# Substitutions in a minibinder against a ComN-like regulator

The target was the ComN-like post-transcriptional regulator of Lottiidibacillus patelloidae, or possibly one domain of it: MIKGGYMLEQNMAVWKERALPVITSKLEELHMLGYERATVDEIWKVVLKKRKKKTEEPLMHDLINDILRVTPTDYMNWLTTEAITNDDWMSTFEDFKKEN

The starting design was a 94-residue helical minibinder: SKDIKEALELAKELEEKIDEGAEVSEIAVAFKKLYKQIIENLLGKFKTPSSKEIHLAKLIEIKKYIKEYKKNKDAKKLLEKAREFASAIREEFQ

Predicted starting complex, target first:
């Protein structure tokens, strides 16, 4: 019995590679809209974040559709969250003070 | 505005501490003050979505170098990127 698309960590790396032309096309779209710092890895992380709540294993066409649906708002929301969410690294600054 | 003036002062302080070779712990405190001012009061004040992207991307990059400093105790990249961020903030809000 063949399961549909299948997400192990190895498969995600393979799927990222296979989807790279579509990720690159989305990247070029964001760059043309003025978001010049966007990267392949960031778009992929946006896609993975949006899929975290889905329980079904994706098919390749599901991942391609998710990439195509990434908007500038999705990217900027991810970027903002990444910049402000990380109390652990601010706590690490307090540890610098202690060690010195 | 008061919030912008405070960010400019905090950015200048951060640059000065880095330039004078202050201890990493003092630079971290100065950076934390600037970071909190930006995140809490100025996210809606960037001139363009593109400039907001640039500053947020720099913050995320600094997080990376904080983790690397924790591992290898080499602050060179961290201080360089913190200095660049302070300068970019001053340029944004001048």
């Amino acid at each position: 019995m063949i399961k549909g698309g299948y997400m192990l960590e190895q498969n995600m790396a393979v799927w990222k590679e296979r989807a790279l032309p579509v990720i690159t096309s989305k990247l070029e779209e964001l760059h043309m809209l003025g978001y010049e710092r966007a990267t392949v890895d960031e778009i992929w992380k946006v896609v993975l974040k949006k899929r975290k709540k889905k329980t079904e294993e994706p098919l390749m066409h599901d991942l391609i559709n998710d990439i195509l649906r990434v908007t500038p708002t999705d990217y900027m929301n991810w970027l903002t969250t990444e910049a402000i969410t990380n109390d652990d690294w601010m706590s690490t600054f307090e540890d610098f003070k202690k060690e010195n | 505005s008061k919030d912008i003036k405070e960010a400019l002062e905090l950015a200048k302080e951060l640059e000065e501490k880095i330039d004078e070779g202050a201890e990493v712990s003092e630079i971290a405190v100065a950076f934390k003050k600037l970071y909190k001012q930006i995140i809490e009061n100025l996210l809606g004040k960037f001139k363009t979505p593109s400039s907001k992207e640039i500053h947020l991307a720099k913050l995320i990059e600094i997080k990376k170098y904080i983790k690397e400093y924790k591992k290898n105790k080499d602050a060179k990249k961290l201080l360089e990127k913190a200095r660049e961020f302070a300068s970019a903030i001053r340029e944004e809000f001048q």

The site comprised a target loop running from G34 to A38, a helical stretch from Y75 to I84, and a largely aromatic surface formed by W89, M90, F93 and F96. Binder helix 3 ran across all three regions, while helix 2 lay mainly against the aromatic surface. All structures and binding effects described here, however plausible, were computed rather than measured.

Each trial was compared with the reference, the best design up to that point, and its substitutions were kept only where stated.

Trial 1. I66→M and Y69→I altered the end of binder helix 3 and the following loop, where I66 had rested on target W89, T92 and F93, and Y69 on F96. The pair was predicted to be beneficial and became the reference. M66 kept W89 and F93, and I69 kept F96, while binder K73 lost its salt bridge to target E99. These contacts did not explain the gain.

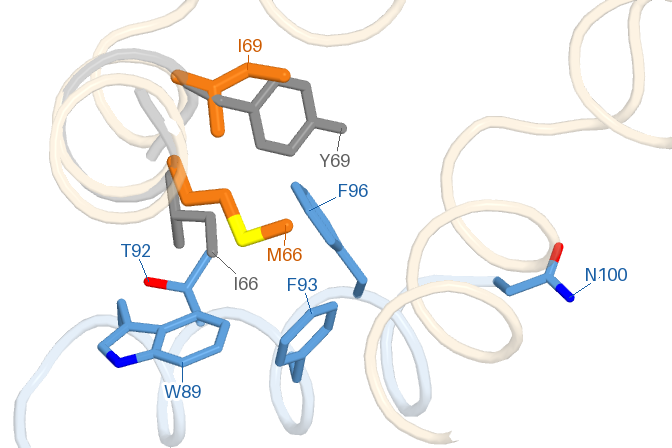
I66→M and Y69→I are shown near target W89, T92, F93 and F96, with old side chains gray, new ones orange and target residues blue. The close-ups each come from a single predicted structure, whose polar contacts are dashed; only those that persist from model to model count as bonds in the text.

Trial 2. K63→W replaced a helix 3 lysine that hydrogen-bonded to the backbone of target E82 and T85 and leaned on W89. The variant was far inferior by the score. Tryptophan touched target N86 and W89 but made neither bond, suggesting that a ring could not replace an amino group suited to backbone carbonyls.

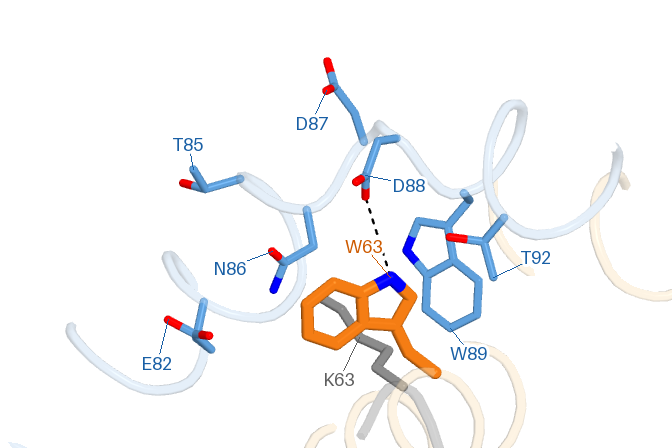
K63→W is shown with target E82, T85, N86 and W89.

Trial 3. E53→M was combined with M66→I, at a position facing target W89 and F93. E53, early in helix 3, had hydrogen-bonded to target Y75 and the backbone of E36, R37 and A38. The result was computed to be unfavorable. M53 preserved the packing against target Y35, R37, Y75, M76 and L79 but none of the bonds, and I66 regained target T92. The missing bonds were the likelier cause, though neither substitution was isolated.

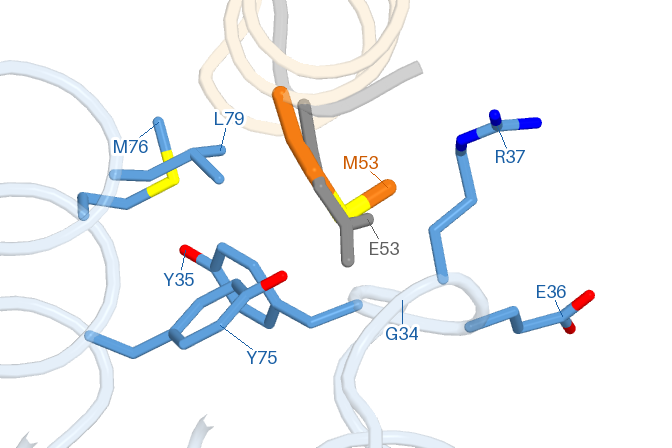
E53→M is shown among target Y35, E36, R37, Y75, M76 and L79.

Trial 4. E53→F replaced the same loop-binding glutamate, and A57→R enlarged a neighbor that touched target R37. Together they were predicted to be strongly deleterious. R57 hydrogen-bonded to target Y75 and the R37 backbone and formed a salt bridge with E42. However, F53 offered only packing, and binder P49 and S50 lost their hold on the target loop. The new polar contacts apparently could not offset those losses.

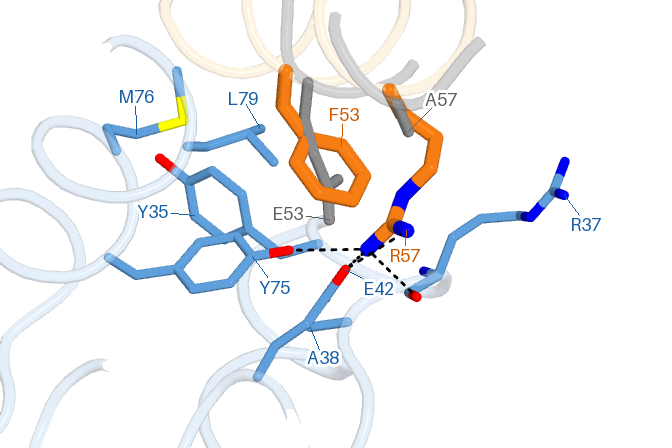
E53→F and A57→R are shown with target Y35, R37, E42 and Y75.

Trial 5. E53→R, made alone, reversed the charge of the residue bonded to the target loop and Y75. It was computed to be highly unfavorable, and no reliable binding pose emerged. A long cation probably suited neither the loop's backbone NH groups nor the nearby target R37.

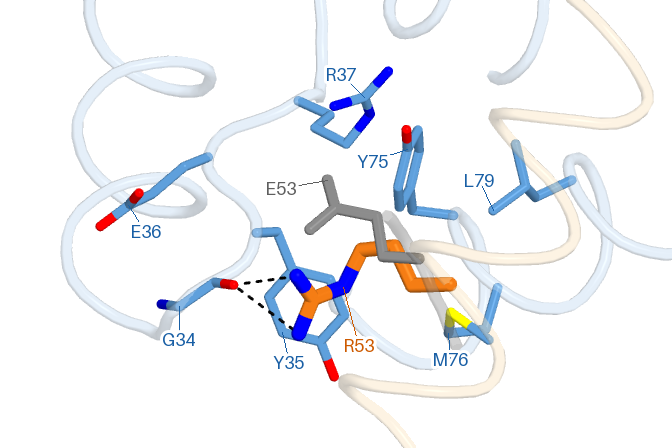
E53→R is shown with target Y35, E36, R37 and Y75.

Trial 6. Y35→Q in binder helix 2 accompanied M66→I. The tyrosine had hydrogen-bonded to the backbone of target A83 and lain against W89, while M66 met W89 and F93. By the score, this design was much inferior. Q35 only grazed target A83 and D87, and I66 met W89 and T92 but not F93. Glutamine plausibly lacked tyrosine's reach and flat surface, although I66 may have shared the blame.

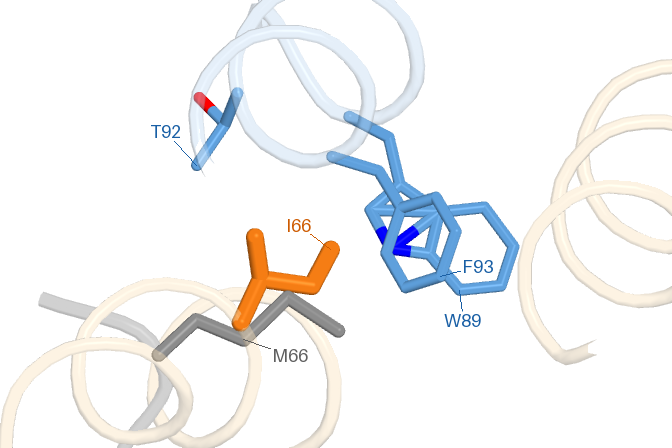
M66→I is shown against target W89, T92 and F93.

Trial 7. L56→N and I60→V changed the middle of helix 3, where L56 had covered target L79, T80 and A83, and I60 had covered L79, E82 and A83. The predicted effect was severely deleterious, and the binder could not be placed with confidence. A polar amide would be costly to bury on this largely nonpolar surface, which made N56 the main suspect, though the trial did not separate the two.

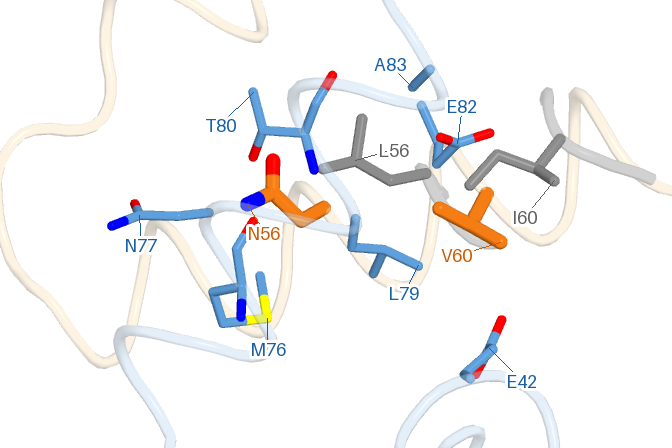
L56→N and I60→V are laid onto the earlier design's pose, near target L79, T80, E82 and A83.

Trial 8. A28→S added a hydroxyl to a helix 2 residue touching target F93, and K63→Y replaced the lysine bonded to the backbone of target E82 and T85. The combination was computed to be very unfavorable. S28 still met F93, but Y63 merely rested on target N86 and W89, and the binder shifted. As with tryptophan, losing the lysine's hydrogen bonds was a likely cause.

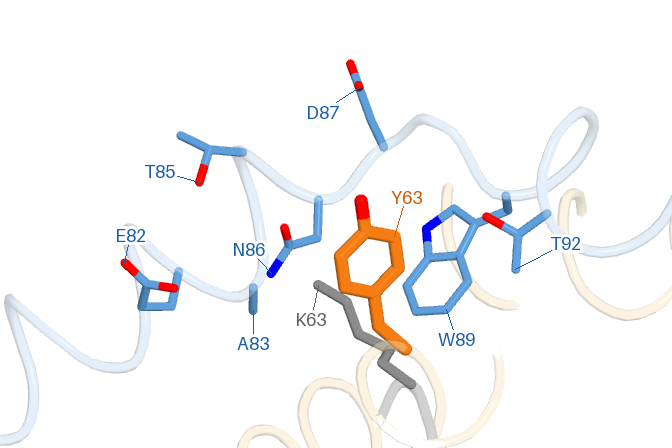
K63→Y is shown beside target E82, T85, N86 and W89.

Trial 9. M66→V shortened the side chain lying on target W89 and F93. The variant was superior by the score and became the reference. Valine kept both contacts and added target T92. Elsewhere, binder A28, F31 and L78 gained contacts with target E94, M90 and F93, respectively. A compact branched residue may have let the surrounding helices settle closer to the target.

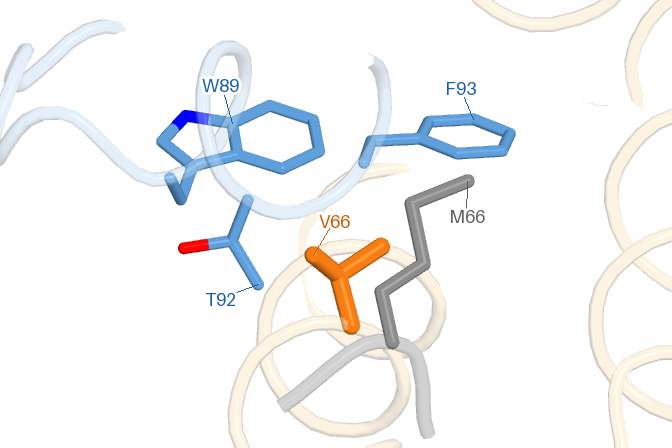
M66→V is shown with target W89, T92 and F93.

Trial 10. E53→D shortened the acid that bonded to target Y75 and the backbone of E36, R37 and A38. This was predicted to be strongly deleterious. Aspartate held the bonds to E36 and Y75 but lost those to R37 and A38, along with the L79 contact. Negative charge alone seemed insufficient without glutamate's reach.

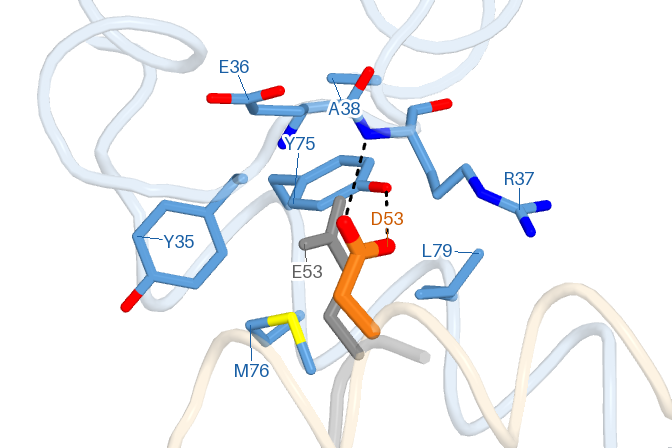
E53→D is shown among target E36, R37, A38, Y75 and L79.

Trial 11. A57→S and I60→V altered helix 3, where alanine had touched target R37 and isoleucine had touched L79, E82 and A83. The pair was computed to be favorable and was carried forward. S57 hydrogen-bonded to R37, and V60 kept the isoleucine's partners. Salt bridges formed from binder E61 to target R37 and from binder K63 to target D87, although E53 lost its bond to target E36. Better polar pairing may have explained the gain, but neither substitution could be credited alone.

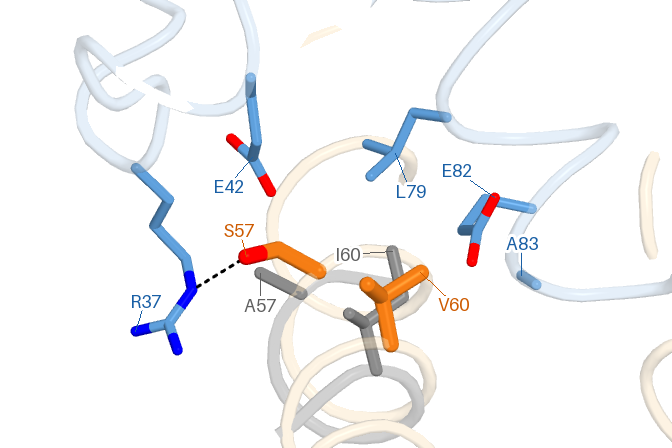
A57→S and I60→V are shown with target R37, L79, E82 and A83.

Trial 12. E23→L changed a binder loop residue with no persistent target contact. It was predicted to be neutral. Leucine found no partner either, so the added hydrophobic surface presumably went unused.

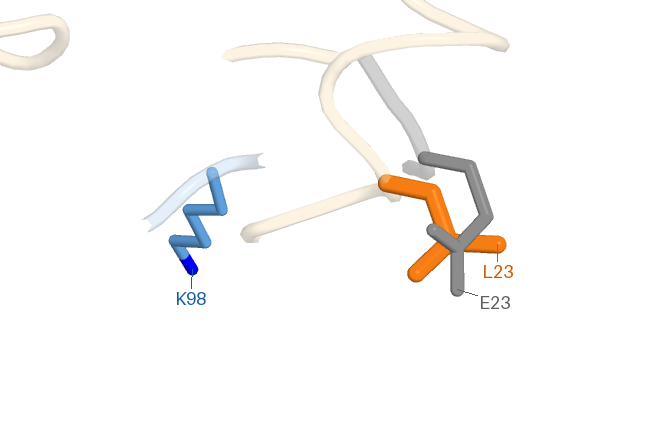
E23→L is shown with target K98.

Trial 13. K67→S removed a helix 3 lysine that lay on target W89 and formed a salt bridge with D87, while D74→E lengthened a loop residue that brushed target F96. The design was inferior by the score. S67 scarcely reached W89, E74 had no lasting contact, and binder I62 also lost W89. Loss of the lysine's charge pairing and packing was the most plausible explanation.

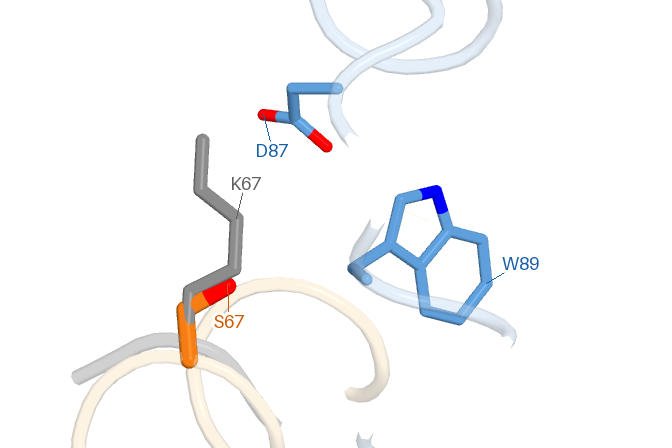
K67→S is shown beside target D87 and W89.

Trial 14. A28→V and F31→L reshaped helix 2, where A28 had met target F93 and E94, and F31 had met W89, M90 and F93. The computed effect was unfavorable. V28 touched target F96 instead, and L31 made no stable contact. Extra bulk at 28, the missing ring at 31, or both may have spoiled the fit.

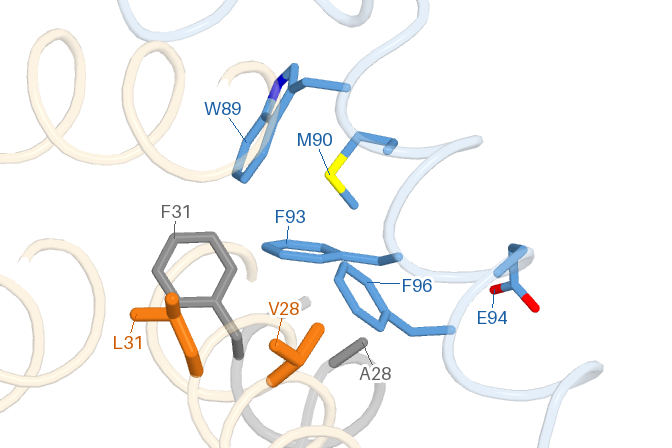
A28→V and F31→L are shown with target W89, M90, F93, E94 and F96.

Trial 15. K32→R changed a helix 2 residue resting on target M90, and L43→M a loop residue skimming target T80 and I84. The variant was level with the reference by the score. Both new residues kept the same partners, as might be expected of conservative changes, although binder K63 lost its salt bridge to target D87.

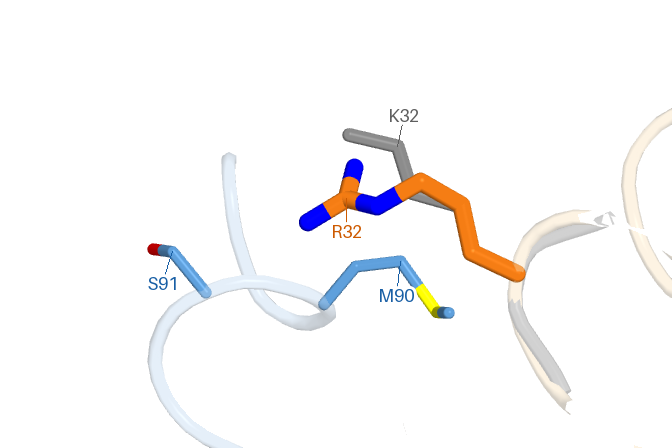
K32→R is shown near target M90 and S91.

Trial 16. E23→Q, at the loop position without a target partner, was paired with L79→I in binder helix 4, where leucine had only grazed target K98. The predicted effect was neutral. Neither new residue held a contact, consistent with both lying outside the main interface.

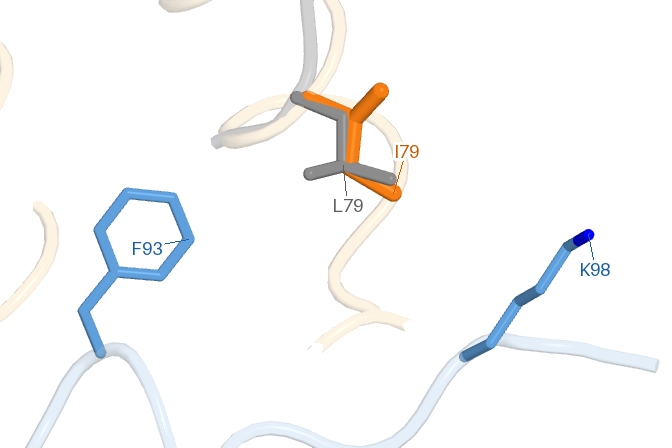
Binder L79→I is shown with target F93 and K98.

Trial 17. P49→I and V66→L changed opposite ends of helix 3. The proline had touched target Y35, and the valine W89, T92, F93 and F96. The pair was predicted to be deleterious. I49 kept Y35 and added target M76, whereas L66 lost T92 and F96. Leucine may have fitted less snugly than valine, though removing proline from the start of the helix could also have mattered.

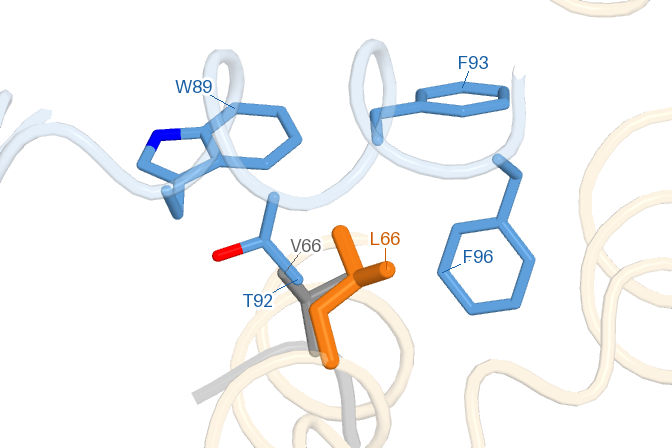
V66→L is shown against target W89, T92, F93 and F96.

The best design came from trial 11 and was far superior to the start by the score, with a confidently predicted interface. It carried A57→S, I60→V, I66→V and Y69→I: SKDIKEALELAKELEEKIDEGAEVSEIAVAFKKLYKQIIENLLGKFKTPSSKEIHLSKLVEIKKYVKEIKKNKDAKKLLEKAREFASAIREEFQ

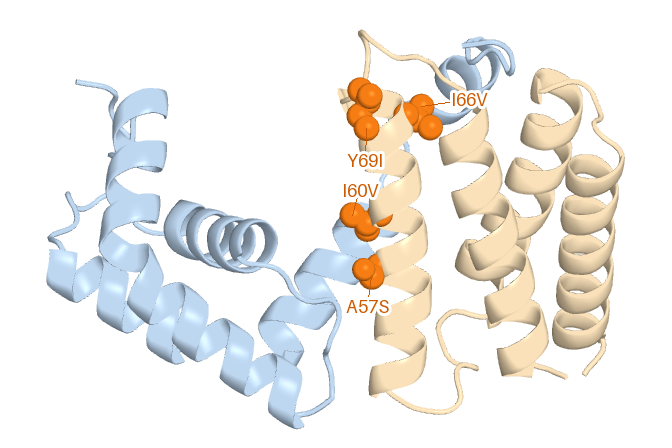
The whole final complex is shown with the target pale blue, the binder pale orange and the side chains that differ from the start as orange spheres.

At the target loop, the predictions favored glutamate at binder position 53, long enough to hydrogen-bond to the backbone of target R37 and A38 as well as to Y75. Binder S57 and E61 supplied polar partners for the R37 side chain. Along the middle of the site, the favored designs had nonpolar residues at 56 and 60, a tyrosine at 35 reaching the target A83 backbone, and lysines at 63 and 67 pairing with target D87, the former also bonding to backbone carbonyls. Against the aromatic surface, they had a small alanine at 28, a phenylalanine at 31 and a compact valine at 66.

Single substitutions supported the preferences at 53, 63 and 66, while the others rested on paired changes or modelled contacts. The predictions argued against shortening, neutralizing or reversing the acid at 53 and against a ring at 63. More tentatively, they disfavored a polar residue at 56, a short one at 67, and loss of the rings at 31 and 35. The changes tried at binder positions 23, 32, 43 and 79 offered no predicted gain.